Side-chain changes in a nanobody designed against tRNA 2-thiouridine synthesizing protein A

The surface covered by this nanobody is a helix and the neighbouring strands and loops of tRNA 2-thiouridine synthesizing protein A from Thiomicrospira. All structures and effects on binding described here are computed rather than measured.

Target sequence: MPPDQPHTLDLRGLKCPMPVIKTQQAARQLNHDCIMEVWVTDPAAERDLASWCRINKHQLLSVSPHDADKPQTSPQSWKIQLKLRQNNPTQHG

Starting nanobody: QVQLVESGGALVQPGGSLRLSCAASGFTVSENSMRWYRQAPGKEREWVAGMTAFEGVPSYEDSVKGRFTISRDDARNTVYLQMNSLKPEDTAVYYCNVFLREEYWGQGTQVTVSS

Predicted complex (target, then binder):
Amino acid sequence: MPPDQPHTLDLRGLKCPMPVIKTQQAARQLNHDCIMEVWVTDPAAERDLASWCRINKHQLLSVSPHDADKPQTSPQSWKIQLKLRQNNPTQHG
Amino acid sequence: QVQLVESGGALVQPGGSLRLSCAASGFTVSENSMRWYRQAPGKEREWVAGMTAFEGVPSYEDSVKGRFTISRDDARNTVYLQMNSLKPEDTAVYYCNVFLREEYWGQGTQVTVSS
């Protein structure tokens, strides 16, 4: 299984603390290191996810604008990439 | 009381280098996501680079990757943008940005890349 296939969460529209809660719930369903891509609009979500990654020893890889939602007047969307470090040994390794 | 002050903008030739500074006051740079934007004449302001809170992970817009480097000096509460291999399309006013309870911008610093 390639470790770099991202798992995408669309959390746009959710307000603090829901983006972190949903990210944590999704991470608990994964049993290996992987990349998760999270989409948010709450301006506080990036800092909250950065803190969550630091506490849980995950890696925050990047934060960039999410161009698929080019706004006319709507809030800026952000694409946040995380590397989950589940610290799980391989089942057969 | 929140203030961002950019400096370091200049006229340079293509291929040249500049280092921009964003001195911050009223908040702690290392505890917040810090961003650089730029705005060329007649165009919308566009994101250039960002650095995450705490661990300080850099990210870049595709056209500047490998040429620009964002960094910070936590003791001086200052963010930098090192710009190498400058091109005429990099000509813009560069702005430092943070979101606290609302969005804050500096006044900007002009970078001009021209023969």
């Amino acid at each position: 299984m390639p470790p770099d296939q991202p798992h995408t969460l669309d959390l746009r529209g959710l307000k603090c603390p829901m983006p972190v809660i949903k990210t944590q719930q999704a991470a608990r369903q994964l049993n290996h290191d992987c990349i998760m891509e999270v989409w948010v609009t709450d301006p506080a979500a990036e800092r909250d996810l950065a803190s969550w990654c630091r506490i849980n020893k995950h890696q925050l890889l990047s934060v960039s604008p999410h161009d698929a939602d080019k706004p006319q007047t709507s809030p800026q969307s952000w694409k946040i990439q995380l590397k989950l470090r589940q610290n799980n040994p391989t089942q057969h390794g | 009381q929140v203030q961002l002050v950019e400096s370091g903008g200049a006229l340079v030739q293509p291929g040249g280098s500049l280092r921009l500074s964003c001195a911050a006051s009223g908040f702690t740079v290392s505890e917040n996501s810090m961003r650089w934007y730029r705005q060329a004449p007649g165009k919308e302001r566009e994101w250039v680079a960002g650095m995450t809170a705490f661990e300080g992970v850099p990210s870049y817009e595709d056209s500047v990757k490998g040429r620009f480097t964002i960094s910070r000096d936590d003791a001086r509460n200052t963010v930098y943008l090192q710009m190498n291999s400058l091109k005429p399309e990099d000509t813009a006013v560069y702005y430092c940005n943070v979101f606290l309870r609302e969005e804050y911008w500096g006044q900007g610093t002009q970078v001009t890349v021209s023969s």

In the starting model, binder Ser33 and Arg35 converge on target Glu46, while binder Trp47, a framework residue, rests against target Ser64, Pro65 and Trp78. Mutations are always in the binder. Each design is made from, and compared with, the best so far, called the working design.

The first design carries Phe99→Arg in CDR3, replacing a ring that lies against target Pro43. The predicted effect is negative. No reliable binding arrangement emerges, so the loss of a favorable ring-on-proline contact is only a possible explanation.

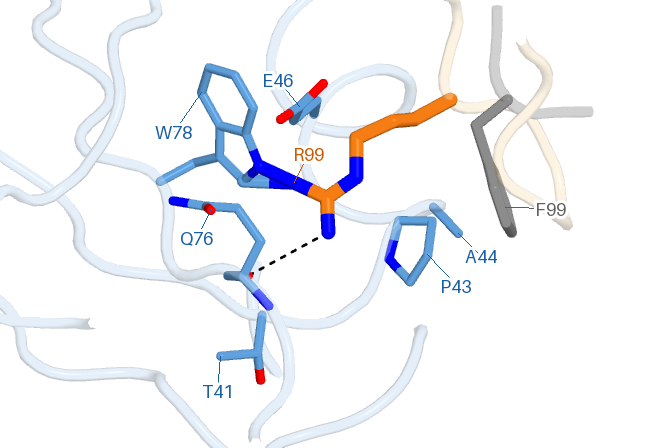
Phe99→Arg, with the old side chain gray, the new one orange, and target residues including Thr41, Pro43 and Ala44 blue. These views use one predicted model apiece and draw its polar contacts as dashes; the description keeps to bonds found in a majority of the models.

Phe99→Ser puts a small hydroxyl group in place of the same ring beside target Pro43. Its predicted effect is negative. Serine only grazes the proline, and a new contact between binder Thr52 and target Val63 apparently does not compensate.

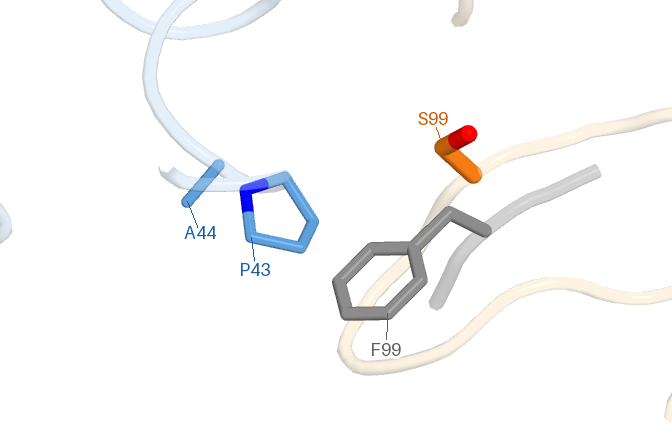
Phe99→Ser beside target Pro43 and Ala44.

The next design combines Ser33→Phe, Arg35→Asn, Thr52→Ile and Ala53→Leu. On the target, the serine hydrogen-bonds to Glu46, the arginine forms a salt bridge with Glu46 and touches Trp78, the threonine meets Leu60, and the alanine skims Arg47 and Ala50. The predicted effect is strongly negative. The binder cannot be placed with confidence, plausibly because the target carboxylate loses both polar partners, although no mutation is isolated.

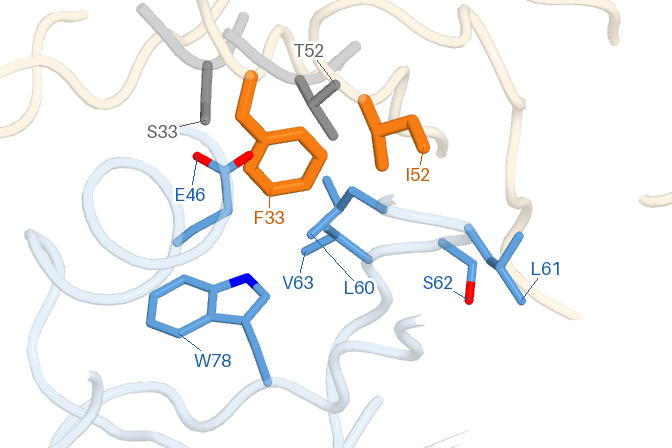
Ser33→Phe and Thr52→Ile near target Glu46, Leu60 and Trp78.

Phe99→Lys exchanges the ring on target Pro43 for a flexible, charged chain. This has a strongly negative predicted effect. The docking is uncertain, but lysine may be a poor substitute for a flat nonpolar face here.

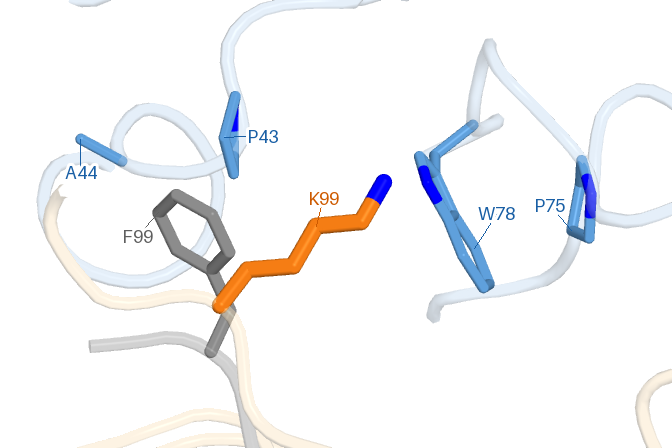
Phe99→Lys near target Pro43, Ala44 and Trp78.

In CDR2, Phe54→Gln replaces a ring covering Ala50, Ser51 and Arg54 on the target helix. The predicted effect is strongly negative, with no dependable model of the complex. A polar amide probably covers this patch less well than a hydrophobic group.

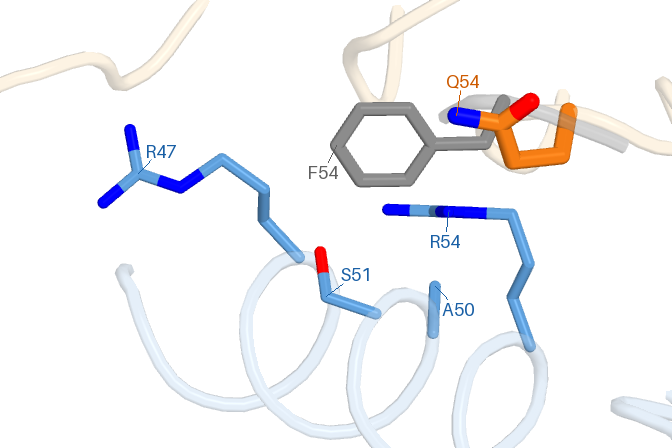
Phe54→Gln with target Arg47, Ala50, Ser51 and Arg54.

Thr52→Ser removes a methyl group from a residue touching target Leu60. The predicted effect is positive, and this becomes the working design. Serine still touches the leucine, so that contact does not explain the gain; a smaller side chain may let the loop settle more comfortably.

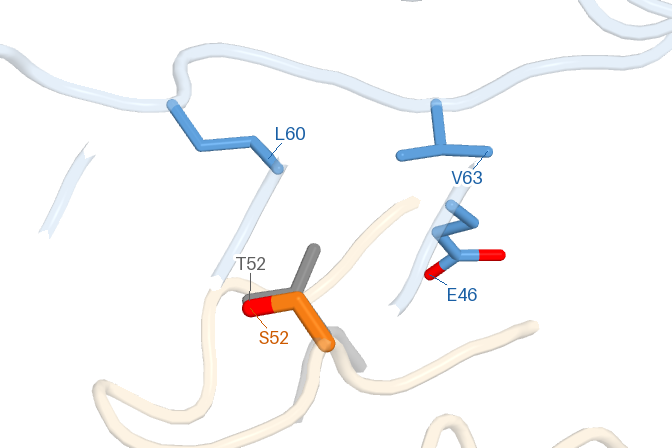
Thr52→Ser among target Glu46, Leu60 and Val63.

Met51→Asn, Ser52→Ala, Phe54→Trp and Val57→Trp are then made together. The methionine brushes target Glu46, the serine and valine meet target Leu60, and the phenylalanine's helix contacts now include target Arg47. The predicted effect is strongly negative. No convincing complex forms, perhaps because two tryptophans crowd the loop, though the other mutations could also be responsible.

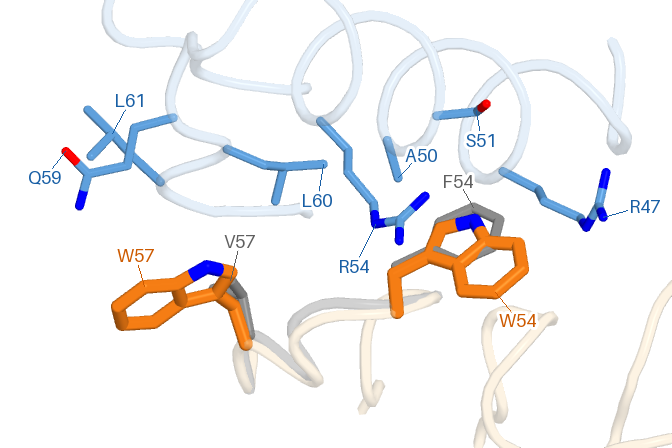
Phe54→Trp and Val57→Trp, overlaid on the earlier pose, near target Ala50, Arg54 and Leu60.

Phe54→Tyr adds a hydroxyl to the ring lying on target Arg47, Ala50, Ser51 and Arg54. The predicted effect is about neutral, and phenylalanine stays. Tyrosine keeps all these contacts except Arg47, suggesting that a polar tip is tolerated when nonpolar bulk remains.

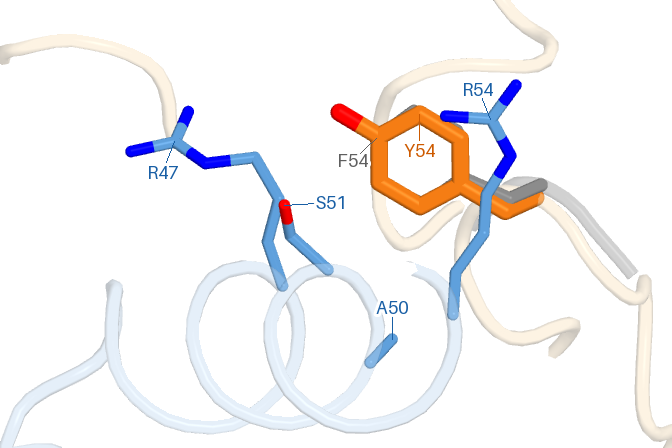
Phe54→Tyr against target Arg47, Ala50, Ser51 and Arg54.

Ser33→Ala and Arg35→Glu change both partners of target Glu46. With them come Ala53→Val, at a light helix contact, and Ser59→Leu, at a hydrogen bond to the backbone of target Val63. Together they have a strongly negative predicted effect. The binding geometry is unresolved; repulsion between the glutamates and lost hydrogen bonds are likely contributors.

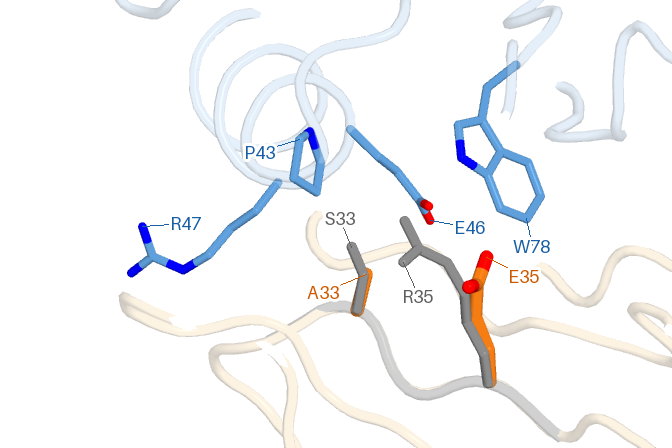
Arg35→Glu and Ser33→Ala, overlaid on the earlier pose, near target Glu46 and Trp78.

Another design joins Ala53→Ser and Phe54→Tyr, both facing the target helix, with Ser59→Tyr at the bond to target Val63 and Phe99→Ile, whose original ring now touches target Pro43 and Ala44. The predicted effect is strongly negative, and the placement is unreliable. Since Phe54→Tyr alone is about neutral, the cost probably lies in the other mutations or their combination.

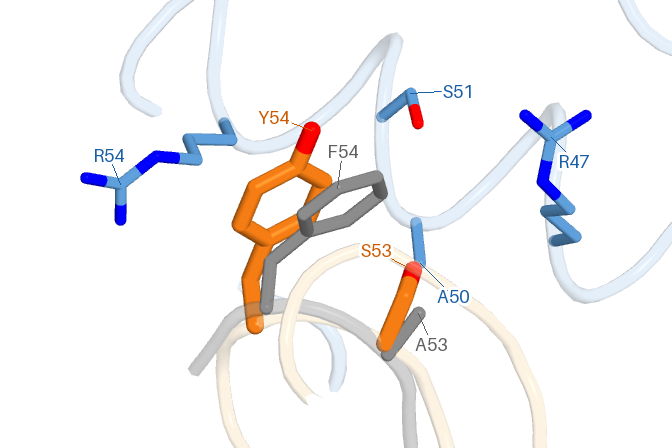
Phe54→Tyr and Ala53→Ser beside target Arg47, Ala50, Ser51 and Arg54.

Glu55→Gly and Gly56→Ala alter residues with no lasting target contact, alongside Val57→Ile at target Leu60 and Phe99→Ser at target Pro43 and Ala44. Here the predicted effect is negative. Isoleucine and serine keep those neighbours, but binder Phe54 loses target Arg47. Phe99→Ser may contribute, given its earlier result alone.

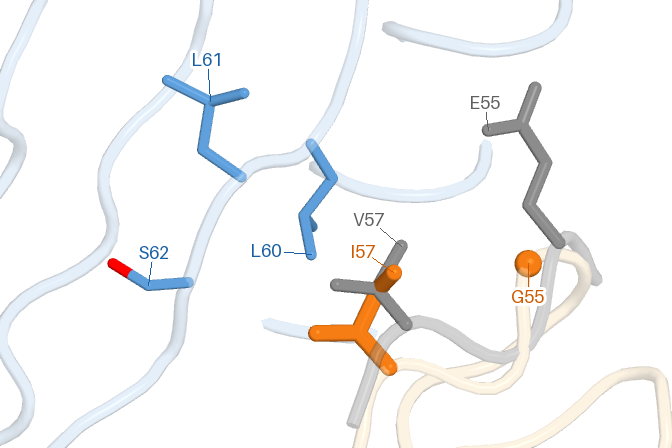
Val57→Ile and Glu55→Gly with target Leu60, Leu61 and Ser62.

Ser33→Asn, Ser52→Leu, Phe54→Trp and Ser59→Tyr enlarge residues that contact the target at Glu46, Leu60, the helix patch around Ala50, and Val63, respectively. A strongly negative predicted effect follows. There is no trustworthy structure to inspect, but the serines may occupy spaces too tight for these replacements.

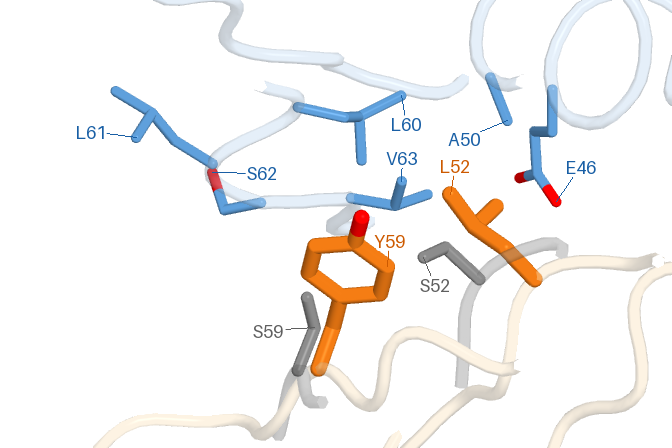
Ser59→Tyr and Ser52→Leu near target Glu46, Leu60 and Val63.

Glu31→Trp and Asn32→Trp replace CDR1 residues that hydrogen-bond to target Arg47, the former through a backbone bond. They accompany Val57→Arg at target Leu60 and Phe99→Glu at target Pro43 and Ala44. The predicted effect is strongly negative, leaving the binder's position unclear. Charges at nonpolar contacts and added bulk in CDR1 could both be costly.

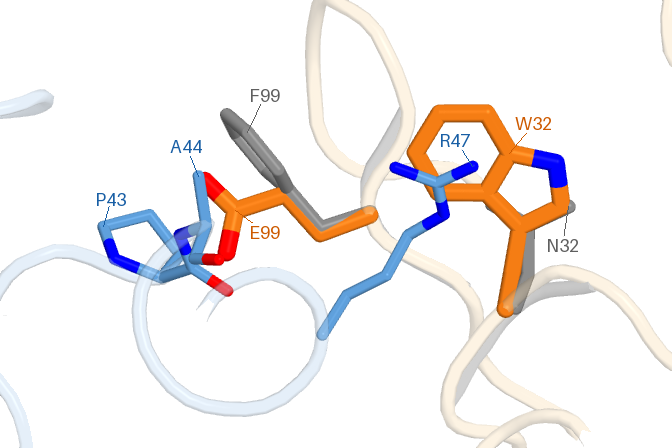
Phe99→Glu and Asn32→Trp, overlaid on the earlier pose, near target Pro43, Ala44 and Arg47.

Ser52→Glu lengthens and charges the side chain touching target Leu60. Its predicted effect is strongly negative. Although no reliable complex is obtained, a carboxylate would probably fit poorly between that leucine and the like-charged target Glu46.

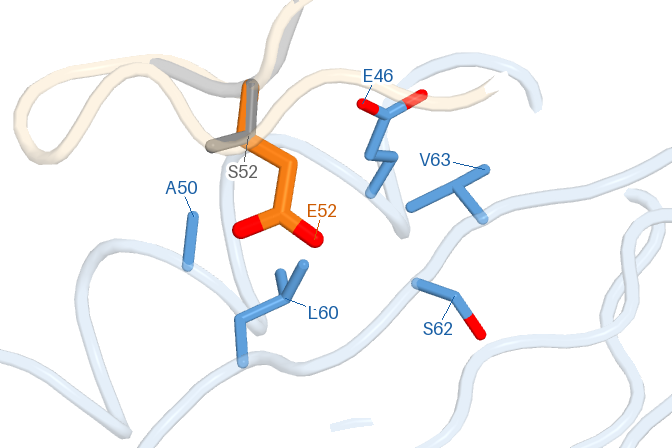
Ser52→Glu, overlaid on the earlier pose, among target Glu46, Leu60 and Val63.

Glu31→Val, Ser33→Gly, Ser52→Thr and Phe54→Asp change residues that meet the target at Arg47, Glu46, Leu60 and the helix patch, respectively. For this design the predicted effect is strongly negative, and the docking is ambiguous. Aspartate may share glutamine's drawback at binder position 54, and threonine reverses an earlier gain, but the contributions cannot be separated.

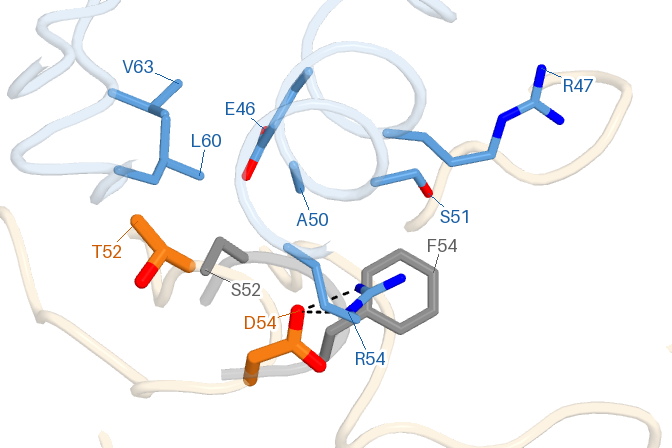
Phe54→Asp and Ser52→Thr with target Glu46, Ala50, Arg54 and Leu60.

Glu55→Gly and Leu100→Ile, at positions without a persistent target contact, are combined with Val57→Ile at target Leu60 and Phe99→Ser at target Pro43 and Ala44. The predicted effect is negative. Binder Ile57 retains its contact, whereas Ser99 scarcely reaches its neighbours, so weaker packing there is a plausible cause.

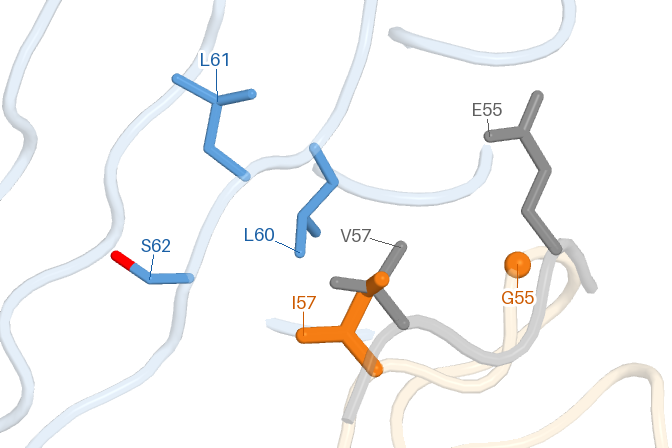
Val57→Ile and Glu55→Gly near target Leu60, Leu61 and Ser62.

Ala53→Pro, Phe54→Leu, Phe99→Arg and Glu103→Asn come next. On the target, the alanine skims Arg47 and Ala50, the two rings cover the helix patch and Pro43 with Ala44, and the glutamate has no regular partner. The predicted effect is positive, and all four mutations enter the working design.

Binder Pro53 now presses against target Glu46 and Arg47, and the leucine covers target Ala50, Ser51 and Arg54. Binder Arg99 lies on target Pro43 and hydrogen-bonds to the backbone of target Thr41. Binder Glu55 gains a salt bridge to target Arg54, while binder Ser33 loses its packing against target Glu46 but keeps the hydrogen bond. Proline may stiffen CDR2 in a useful shape, though no single mutation can be credited. Phe99→Arg alone is negative in the starting design, so it either depends on its surroundings or is offset by the other changes.

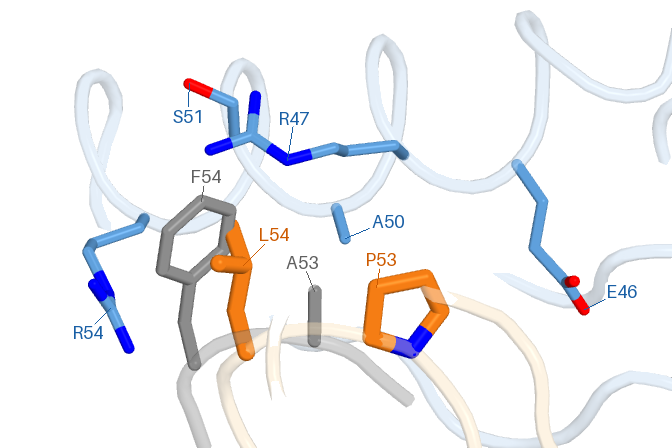
Phe54→Leu and Ala53→Pro with target Glu46, Arg47, Ala50 and Arg54.

Leu54→Phe and Glu55→Asp alter the helix contact and the salt bridge to target Arg54, while Glu102→Gly and Asn103→Gln change residues with no stable target partner. Their joint predicted effect is negative. The ring touches target Arg47, Ala50 and Ser51, the glutamine grazes target Ser74, and the aspartate makes no salt bridge, perhaps being too short. Binder Ser52 also loses target Leu60, and binder Arg99 its bond to target Thr41, so the cost may be spread across the interface.

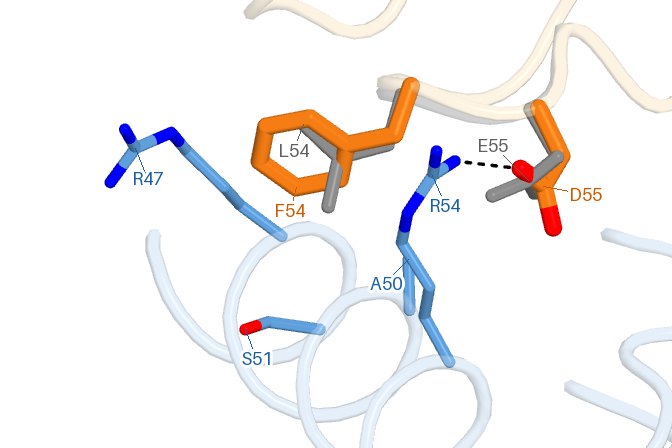
Leu54→Phe and Glu55→Asp beside target Arg47, Ala50, Ser51 and Arg54.

Glu31→Lys, Arg35→Leu, Val57→Tyr and Arg99→Lys change residues that engage the target at Arg47, at Glu46 and Trp78, at Leu60 and Leu61, and at Thr41 and Pro43, respectively. The predicted effect is strongly negative, and the nanobody docks differently. Binder Lys31 brushes target Pro43, and the leucine retains only target Trp78. The tyrosine lies along target Leu60, Ser62 and Val63 and hydrogen-bonds to the target's Leu61 backbone. Binder Lys99 moves to target Thr73 and Gln76, bonding to the latter and to the target's Pro71 backbone. These new contacts seemingly cannot replace the old ones, including the salt bridge to target Glu46.

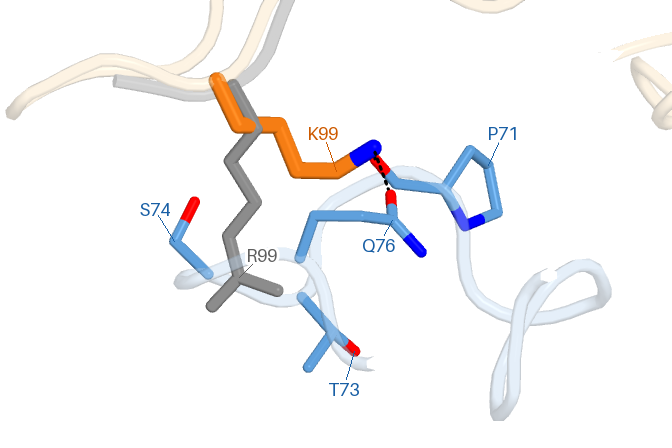
Arg99→Lys, with the old binder overlaid on the new pose, near target Pro71, Thr73 and Gln76.

The best design overall carries Thr52→Ser, Ala53→Pro, Phe54→Leu, Phe99→Arg and Glu103→Asn. Relative to the start, the predicted effect is strongly positive, and the interface is modelled with confidence.

Final nanobody: QVQLVESGGALVQPGGSLRLSCAASGFTVSENSMRWYRQAPGKEREWVAGMSPLEGVPSYEDSVKGRFTISRDDARNTVYLQMNSLKPEDTAVYYCNVRLRENYWGQGTQVTVSS

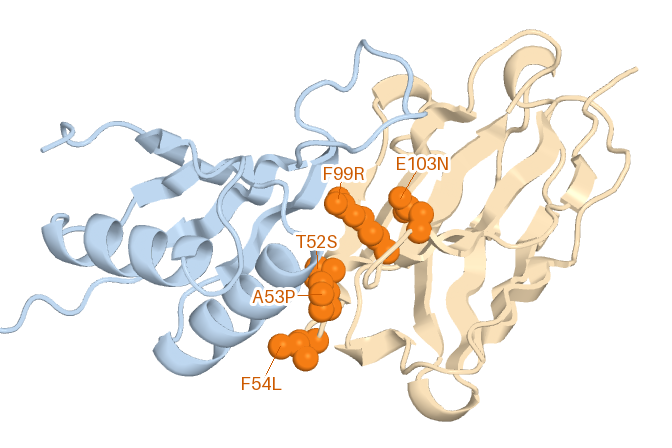
The whole final complex, with the target pale blue, the binder pale orange and side chains that differ from the start as orange spheres.

The predictions favor a binder that meets target Glu46 with a small hydrogen-bond donor at position 33 and arginine at 35, although these are changed only in combinations. In CDR2 they favor serine at 52 and a hydrophobic side chain at 54, best seen as leucine flanked by Pro53 and a Glu55 that reaches target Arg54. Binder Trp47, Val57 and Ser59 hold the target strands through nonpolar packing and a hydrogen bond to the backbone, and binder Glu31 makes a backbone hydrogen bond with target Arg47. Binder position 99 should cover target Pro43, with phenylalanine or, in the final combination, an arginine that also reaches target Thr41. The predictions disfavor glutamate at binder position 52, glutamine at 54, serine or lysine at 99, and combinations that strip target Glu46 of its partners or load the contact loops with several bulky side chains.